The target is a glycosyltransferase from Alphaproteobacteria.

Target sequence: MRCARHLIIFARRPRLGSGKRRLARDIGAIEALRFQRVMLVRLLRRLGGDPRWTTWLGITPDRSGPWPRGIATLPQGGGDLGQRMARVARHMPPGPVVIIGSDIPDIAASDIAAAFRALGSKSAVFGPARDGGYWLVGLRRRPRFIDPFANVRWSSEHALADTLANLAGKEVAMLRTLSDIDDGEAWRVNGRREASYACSHV

Starting minibinder: MDDDEEFEGIGDAFKNDKQIKKFIKVMFSFFGMTPDPDQIKELVPKLRRFQEQGFSDEEIEDKLDEIVEKFQ

The two are predicted to dock like this:
């Protein structure tokens, strides 16, 4: 029997006044919340029903909810982003693990499939973000789990480079570069489409 | 320093009925729903009563999420 493929979508519970602070300043707190919730729901629908992998929602805070039904949740736990990613990746049943963020509207099922294909032969795979971070990390976890997230400068332009340094000597694949929606300009260009809505009707 | 839970929402998100109605629509959409006009008419004064009772915006959000989730 072949090992299952595990997709973990990391999400902070979208709350009024939390996260996406630049976006909320530009378009208001309620519209920023609407955008965050819509993006998450669309991502879960797009990726969560794909039979090529098992989808998990890695939640923070640990006891947050309620969340949309139909997807298994697990807590990220405490610590920095690296500690949280390592924890959830280590706890998965056997098989490769792919972790993505929830705030990038352009992530497609083909991106996830490409990540798992790369992990057939590569130790790790990354989807680089334009800001020096990454929107995807995948780990083959064979012959063993290797934690690449120690001593990474999170929330900085160095996050990908620091993570890659922890994987020195391992074969790594790179996927396409993407950007998240983090301000009103990006929202107007990339995220506004169907999220622009008929607020004018009651 | 900076943290992930920075609150930038200066001013009152629930200042008027228009904002409250918008918020209610956002809460329903998270569960794949759209509120009908009768649900909005019911929930607007309920949210205002929570404000009058002294609940924080965070507590009101939690209460509304629980109410809306039950409509699924």
């Amino acid at each position: 029997m072949r090992c299952a493929r595990h997709l973990i979508i990391f999400a902070r519970r979208p709350r009024l006044g939390s996260g996406k602070r630049r976006l909320a300043r530009d378009i208001g707190a309620i519209e920023a919340l609407r955008f965050q919730r819509v993006m998450l729901v669309r991502l879960l629908r797009r990726l969560g029903g794909d039979p090529r992998w098992t989808t998990w929602l890695g939640i923070t805070p640990d006891r947050s909810g309620p969340w949309p039904r139909g997807i298994a949740t697990l807590p990220q736990g405490g610590g920095d982003l690296g500690q949280r990613m390592a924890r959830v990746a280590r706890h998965m049943p056997p098989g490769p693990v792919v972790i993505i963020g929830s705030d990038i509207p352009d992530i497609a099922a083909s991106d996830i499939a490409a990540a798992f294909r790369a992990l057939g032969s590569k130790s790790a795979v990354f989807g680089p973000a334009r800001d020096g971070g990454y929107w995807l990390v995948g780990l083959r976890r064979r012959p063993r789990f290797i934690d690449p997230f120690a001593n990474v400068r999170w929330s900085s332009e160095h996050a990908l480079a620091d993570t890659l340094a922890n994987l020195a000597g391992k074969e790594v694949a790179m996927l396409r570069t993407l950007s998240d929606i983090d301000d009103g300009e990006a929202w107007r260009v990339n995220g506004r489409r169907e999220a622009s809505y008929a607020c004018s009707h009651v | 320093m900076d943290d992930d839970e920075e609150f930038e929402g200066i001013g009152d998100a629930f200042k008027n009925d228009k904002q409250i109605k918008k918020f209610i629509k956002v809460m329903f959409s998270f569960f794949g729903m759209t509120p009908d006009p009768d649900q909005i008419k019911e929930l607007v004064p309920k949210l205002r009563r929570f404000q009058e009772q002294g609940f924080s915006d965070e507590e009101i959000e939690d209460k509304l999420d629980e109410i809306v989730e039950k409509f699924q």

All structures and binding outcomes here are computed predictions, not measurements.

The first variant, G9L, appears to leave predicted binding unchanged. The binder's G9, in helix 1, has no steady contact, and leucine only grazes target G17, so the extra bulk finds little to do. The starting design remains the baseline.

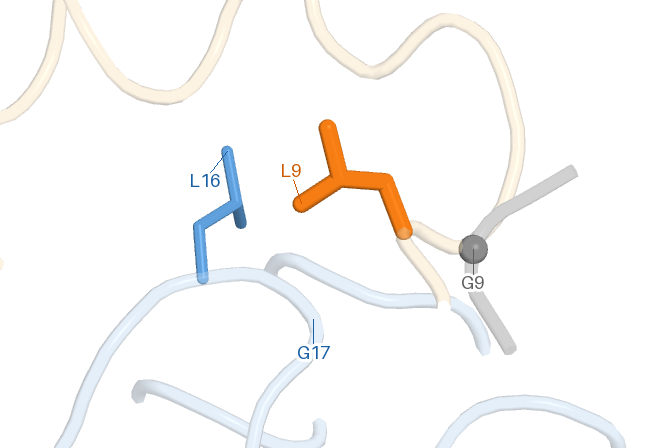
G9L near target L16 and G17, with the old side chain in gray, the new one in orange and target residues in blue. Throughout, dashed lines are the polar contacts of just the one model drawn; a bond that most other predictions lack is treated as absent in the text.

K22R/F30L, both in helix 2, is predicted to come out level with the baseline and is not kept. Arginine retains the lysine's packing on target I30 and adds a salt bridge to target E31. The binder's F30 lies against target P14, R37, L40, V41, W67 and P68, of which leucine reaches only R37 and P68. A gain and a loss may be cancelling, but neither change is tested alone.

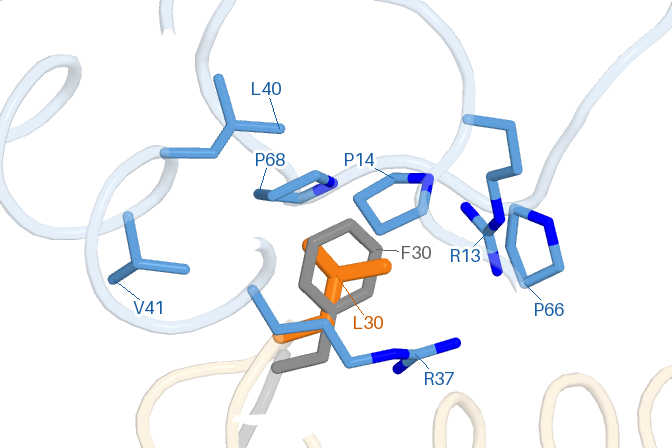
F30L among target P14, R37, L40, V41 and P68.

With E61M, predicted binding deteriorates. The helix 4 glutamate forms salt bridges with target R15 and R37 and hydrogen bonds to the backbone of target L16. Methionine still packs on R15 and L16 and reaches target L33, but the polar interactions go and the binder shifts. Hydrophobic contact seems a poor substitute for a carboxylate here, so E61 stays.

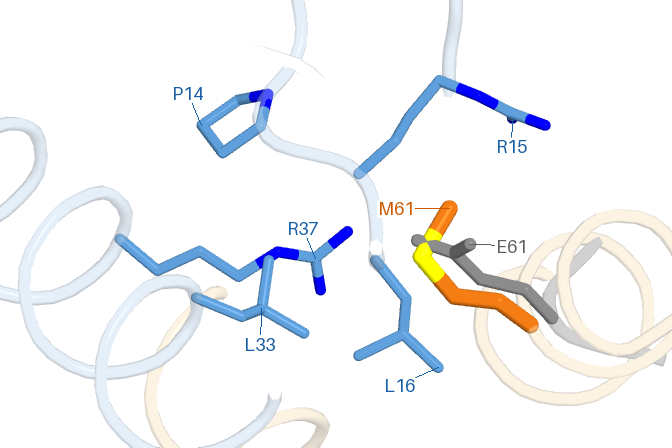
E61M beside target R15, L16, L33 and R37.

The binder with D65E is expected to match the baseline. Either acid at this helix 4 position pairs with target R13 and R37, which probably explains the tolerance. Packing on target P66 is lost, as is the bridge from binder E69 to target R69. The baseline keeps D65.

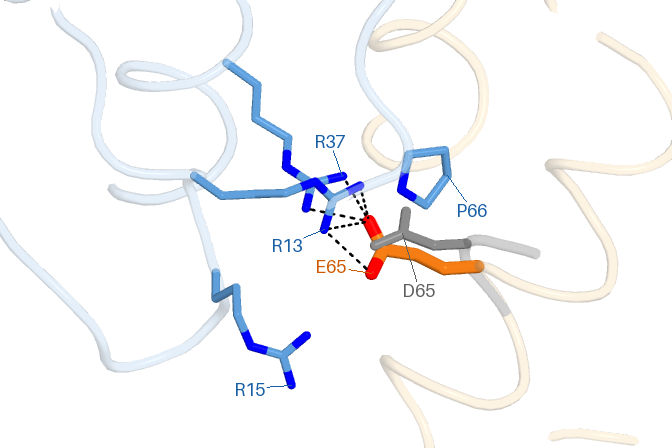
D65E with target R13, R37 and P66.

F31Y/E61D appears to improve binding in the prediction. In helix 2, tyrosine preserves the ring's packing on target P66 and W67, and its hydroxyl allows a hydrogen bond to target R13. The shorter acid at binder position 61 gives up the target R15 salt bridge but holds on to R37 and the L16 backbone. The binder also shifts, with helix 1 gaining contacts to target R15, G17 and S18. Neither change can take the credit alone, and both enter the new baseline.

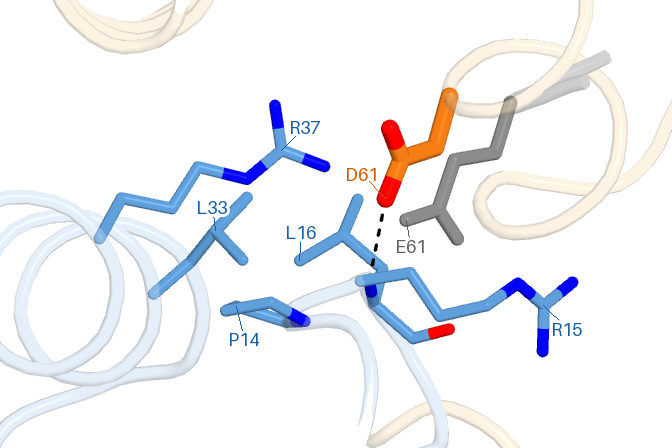
E61D beside target R15, L16, L33 and R37.

K22T falls below the baseline in predicted binding and is dropped. In this baseline, binder K22 packs on target I30 and forms a salt bridge with target E31. Threonine is short and uncharged, and only brushes target I30 and R34, so the loss of reach and charge is the likely cause.

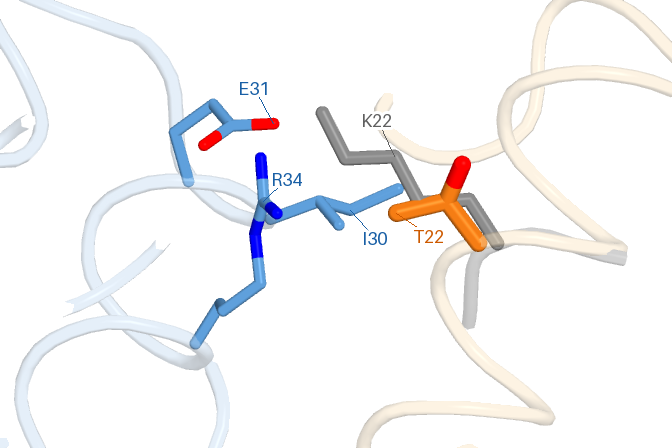
K22T facing target I30, E31 and R34.

For G9L/I10L, predicted binding deteriorates sharply. Binder L9 now packs on target L16 and G17, but the neighbouring loop residue loses its contact with target A24 on becoming leucine. Binder A13 also leaves target I30, and binder E58 leaves target L16 and G17. G9L was neutral earlier, which casts suspicion on I10L or the combination, although the baseline has changed since. Both are discarded.

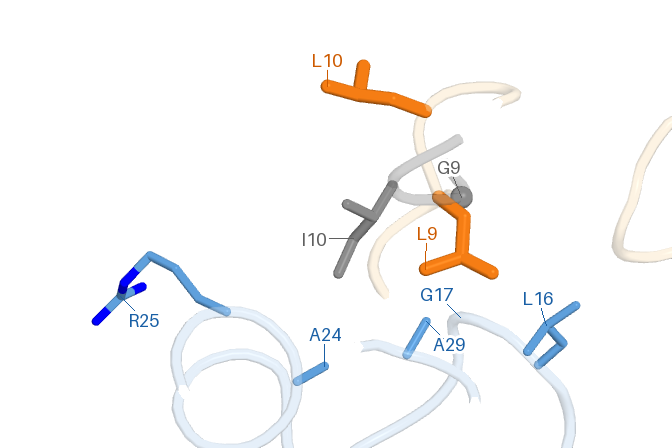
G9L/I10L near target L16, G17, A24 and A29.

The binder with D65N is predicted to underperform the baseline by a wide margin, so the aspartate stays. Asparagine is nearly the same shape, but the salt bridges to target R13 and R37 give way to a hydrogen bond with R13 alone. Since glutamate was tolerated, charge seems to matter more than length here.

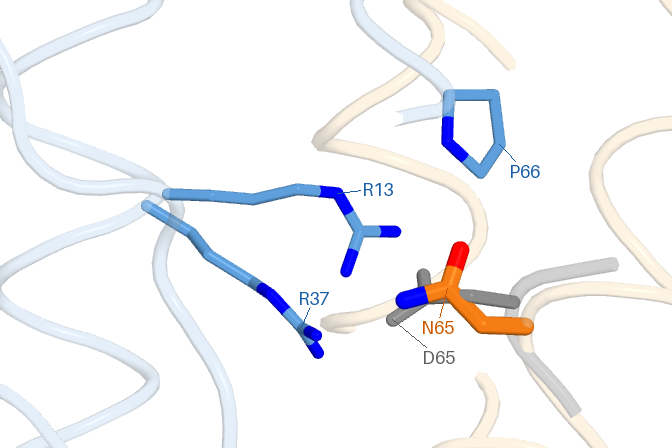
D65N with target R13, R37 and P66.

S29A/E69G appears to strengthen predicted binding and becomes the baseline. Binder position 29, in helix 2, trades a faint contact with target V41 for an equally faint one with target V202. In helix 4, glycine gives up the salt bridge to target R69 and most of the packing on target P66, while binder Q72 gains a hydrogen bond to the backbone of target W67. Glycine might let the binder's tail settle differently, but the contacts don't clearly explain the gain.

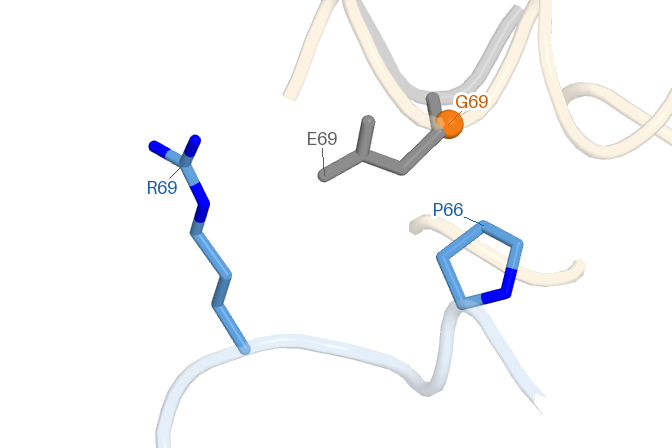
E69G next to target P66 and R69.

The prediction places M1F/F30M below the baseline, and neither change is kept. The binder's first residue is modelled away from the main site, against target M85, I99, I100 and G101. Phenylalanine there loses G101 but adds target F10, L81, Y134 and W135. Meanwhile, methionine at binder position 30 picks up target R13 but loses L40, V41 and P68. That lost packing is a plausible cause, though the two changes can't be separated.

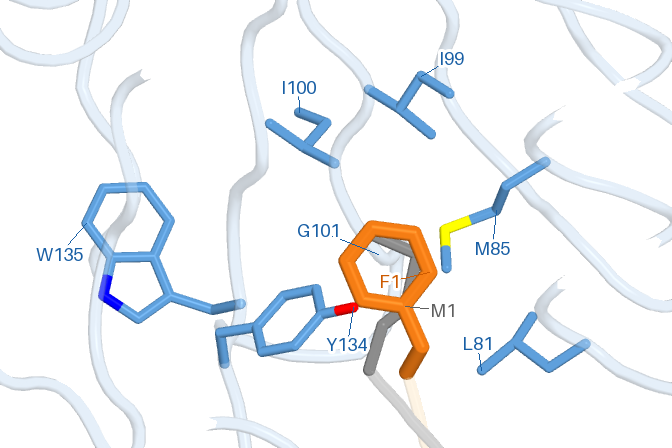
M1F among target L81, M85, I99, I100, Y134 and W135.

When K22T is tried on the current baseline, predicted binding drops steeply. Threonine again loses the salt bridge to target E31 and hardly reaches target I30. This time binder Q19, F23 and M27 also lose packing on target I30, L16 and R37, respectively. The lysine stays, and may help seat helix 2 as a whole.

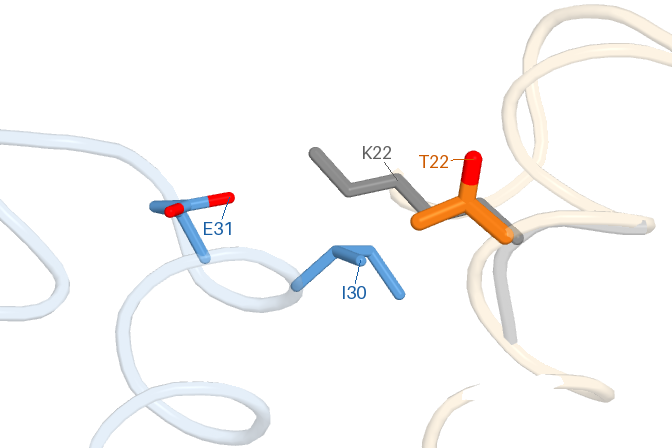
K22T facing target I30 and E31.

The binder with M27I is predicted to outbind the baseline, and the change is carried forward. Methionine at this helix 2 position packs on target R37, whereas isoleucine makes only light contact with target L33 and R37. Elsewhere, binder D57 gains packing on target L16 and binder E58 on target R15, while binder F30 loses target P14. The benefit may be indirect, with the compact, branched side chain letting helix 4 sit more closely.

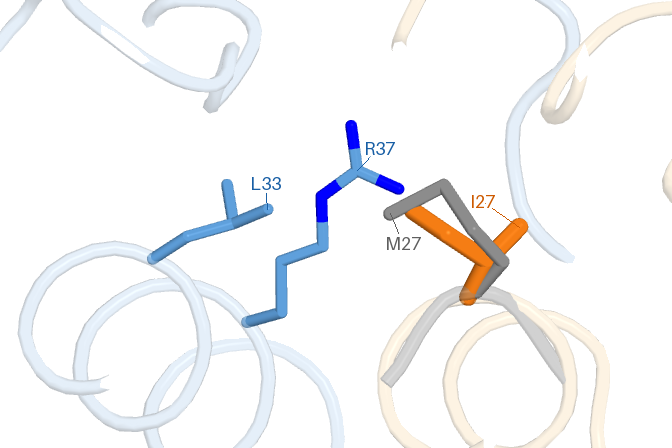
M27I near target L33 and R37.

M33L appears to have no effect on predicted binding and is not adopted. Neither side chain in this binder loop makes steady contact with the target. A new salt bridge from binder E6 to target R12 brings no evident benefit.

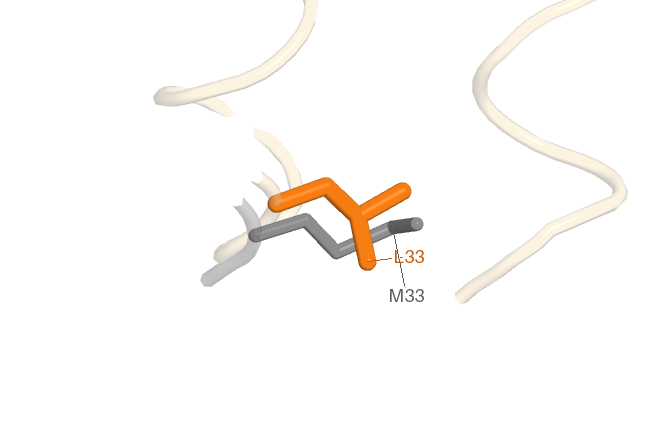
M33L, with no target residue close enough to be drawn.

A13V/Q19L comes out level with the baseline in the prediction. Binder loop position 13 packs on target L16 and I30 as either alanine or valine, and position 19 in helix 2 packs on I30 as either glutamine or leucine. The more hydrophobic side chains find no new partners, and binder F14 loses target I30. The baseline stands.

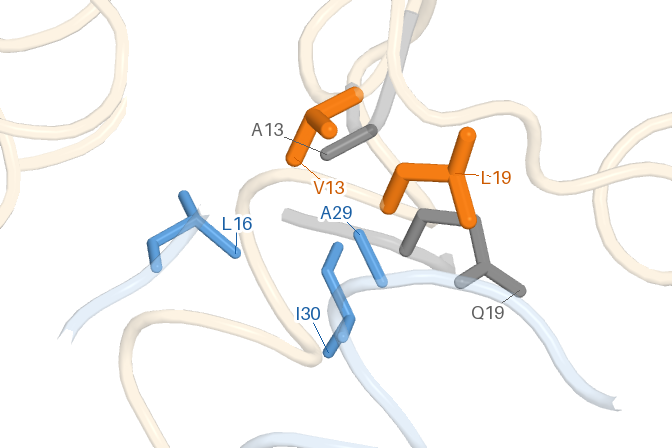
A13V/Q19L around target L16, A29 and I30.

With G9L/Q53E, predicted binding is about the same, and the pair is set aside. Leucine packs on target L16 and G17 where glycine had no steady contact, while binder position 53, in helix 3, stays out of the interface. This adds to the suspicion that I10L contributed to the earlier drop.

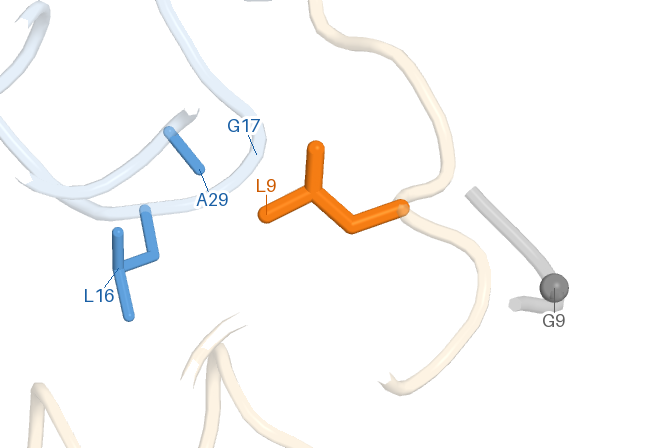
G9L near target L16, G17 and A29, with the old binder laid onto the new pose.

The binder with D62V is expected to match the baseline, which keeps D62. In helix 4, valine replaces a salt bridge to target R15 with packing on the same residue. Binder D65 picks up a bridge to R15, which may be why this acid is dispensable.

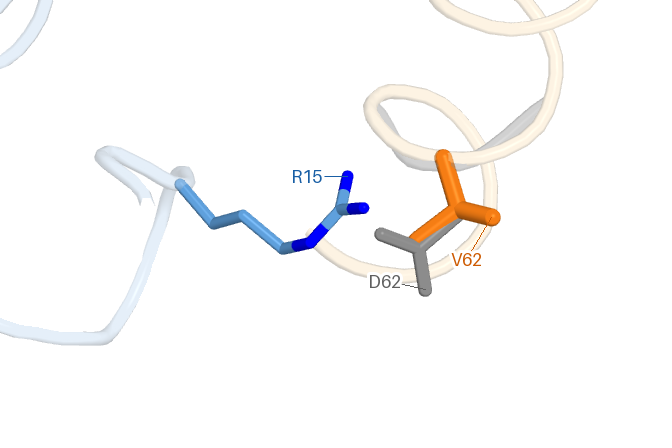
D62V against target R15.

V26W appears to impair predicted binding severely and is rejected. The helix 2 valine packs on target L33 and R34. Tryptophan keeps R34 but loses L33, lying against target I30 and C199 instead, and binder K22 loses both target I30 and E31. The large ring probably doesn't fit where the two helices meet.

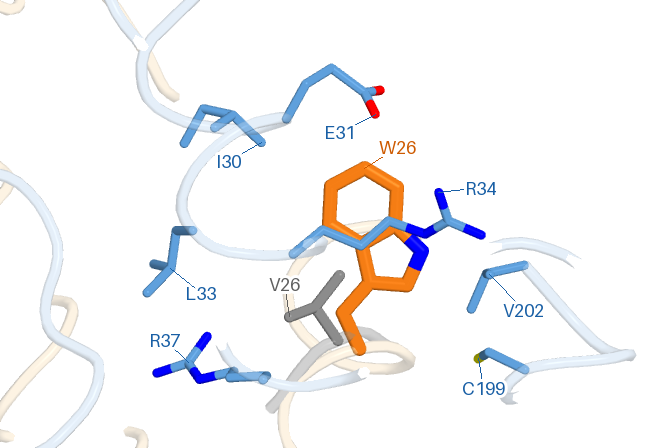
V26W among target I30, E31, L33, R34 and C199.

F30V lands far below the baseline in predicted binding and is dropped too. Valine still contacts target R37, V41 and P68 but loses L40 and W67. Along helix 2, binder K22, F23 and V26 lose packing on target I30, L16 and L33, respectively, and new helix 1 contacts don't make up for it. Valine is probably too short to anchor the helix, whereas leucine was tolerated, at least alongside K22R.

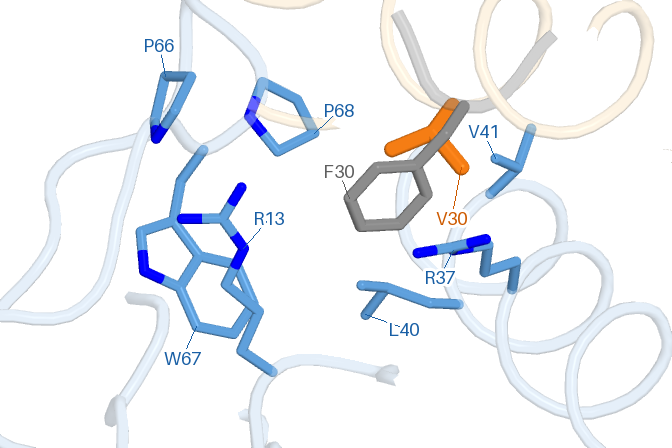
F30V among target R37, L40, V41, W67 and P68.

The best design overall carries M27I/S29A/F31Y/E61D/E69G. It is predicted to bind far better than the starting design, with a confidently modelled interface.

Final sequence: MDDDEEFEGIGDAFKNDKQIKKFIKVIFAFYGMTPDPDQIKELVPKLRRFQEQGFSDEEIDDKLDEIVGKFQ

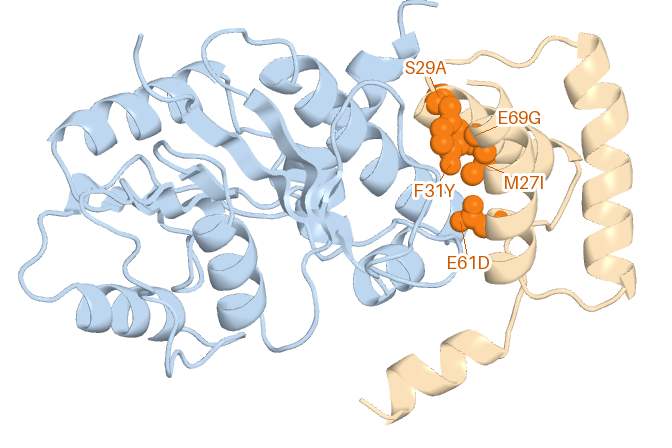
The final complex, with the target in pale blue, the binder in pale orange and side chains that differ from the start as orange spheres.

Against this target, the predictions favor a well-fitted hydrophobic face on helix 2, backed by acids on helix 4. Binder position 30 does best on present evidence with phenylalanine, spanning target R37, L40, V41, W67 and P68. Position 26 suits a small hydrophobe against target L33 and R34, and position 27 prefers isoleucine to methionine. Position 22 wants a long, positive side chain that can cross target I30 to reach E31.

On the polar side, the predictions favor an acid of either length at binder position 65, for target R13 and R37, and another at 61, for target R37 and the L16 backbone. Aspartate at 61 and tyrosine at 31 are favored as a pair, as are alanine at 29 and glycine at 69. Avoid neutralizing 61 or 65, shortening 22, putting tryptophan at 26 or shrinking 30 to valine, and be wary of changing I10. The more hydrophobic residues tried at binder positions 9, 13, 19 and 62 bring no predicted gain.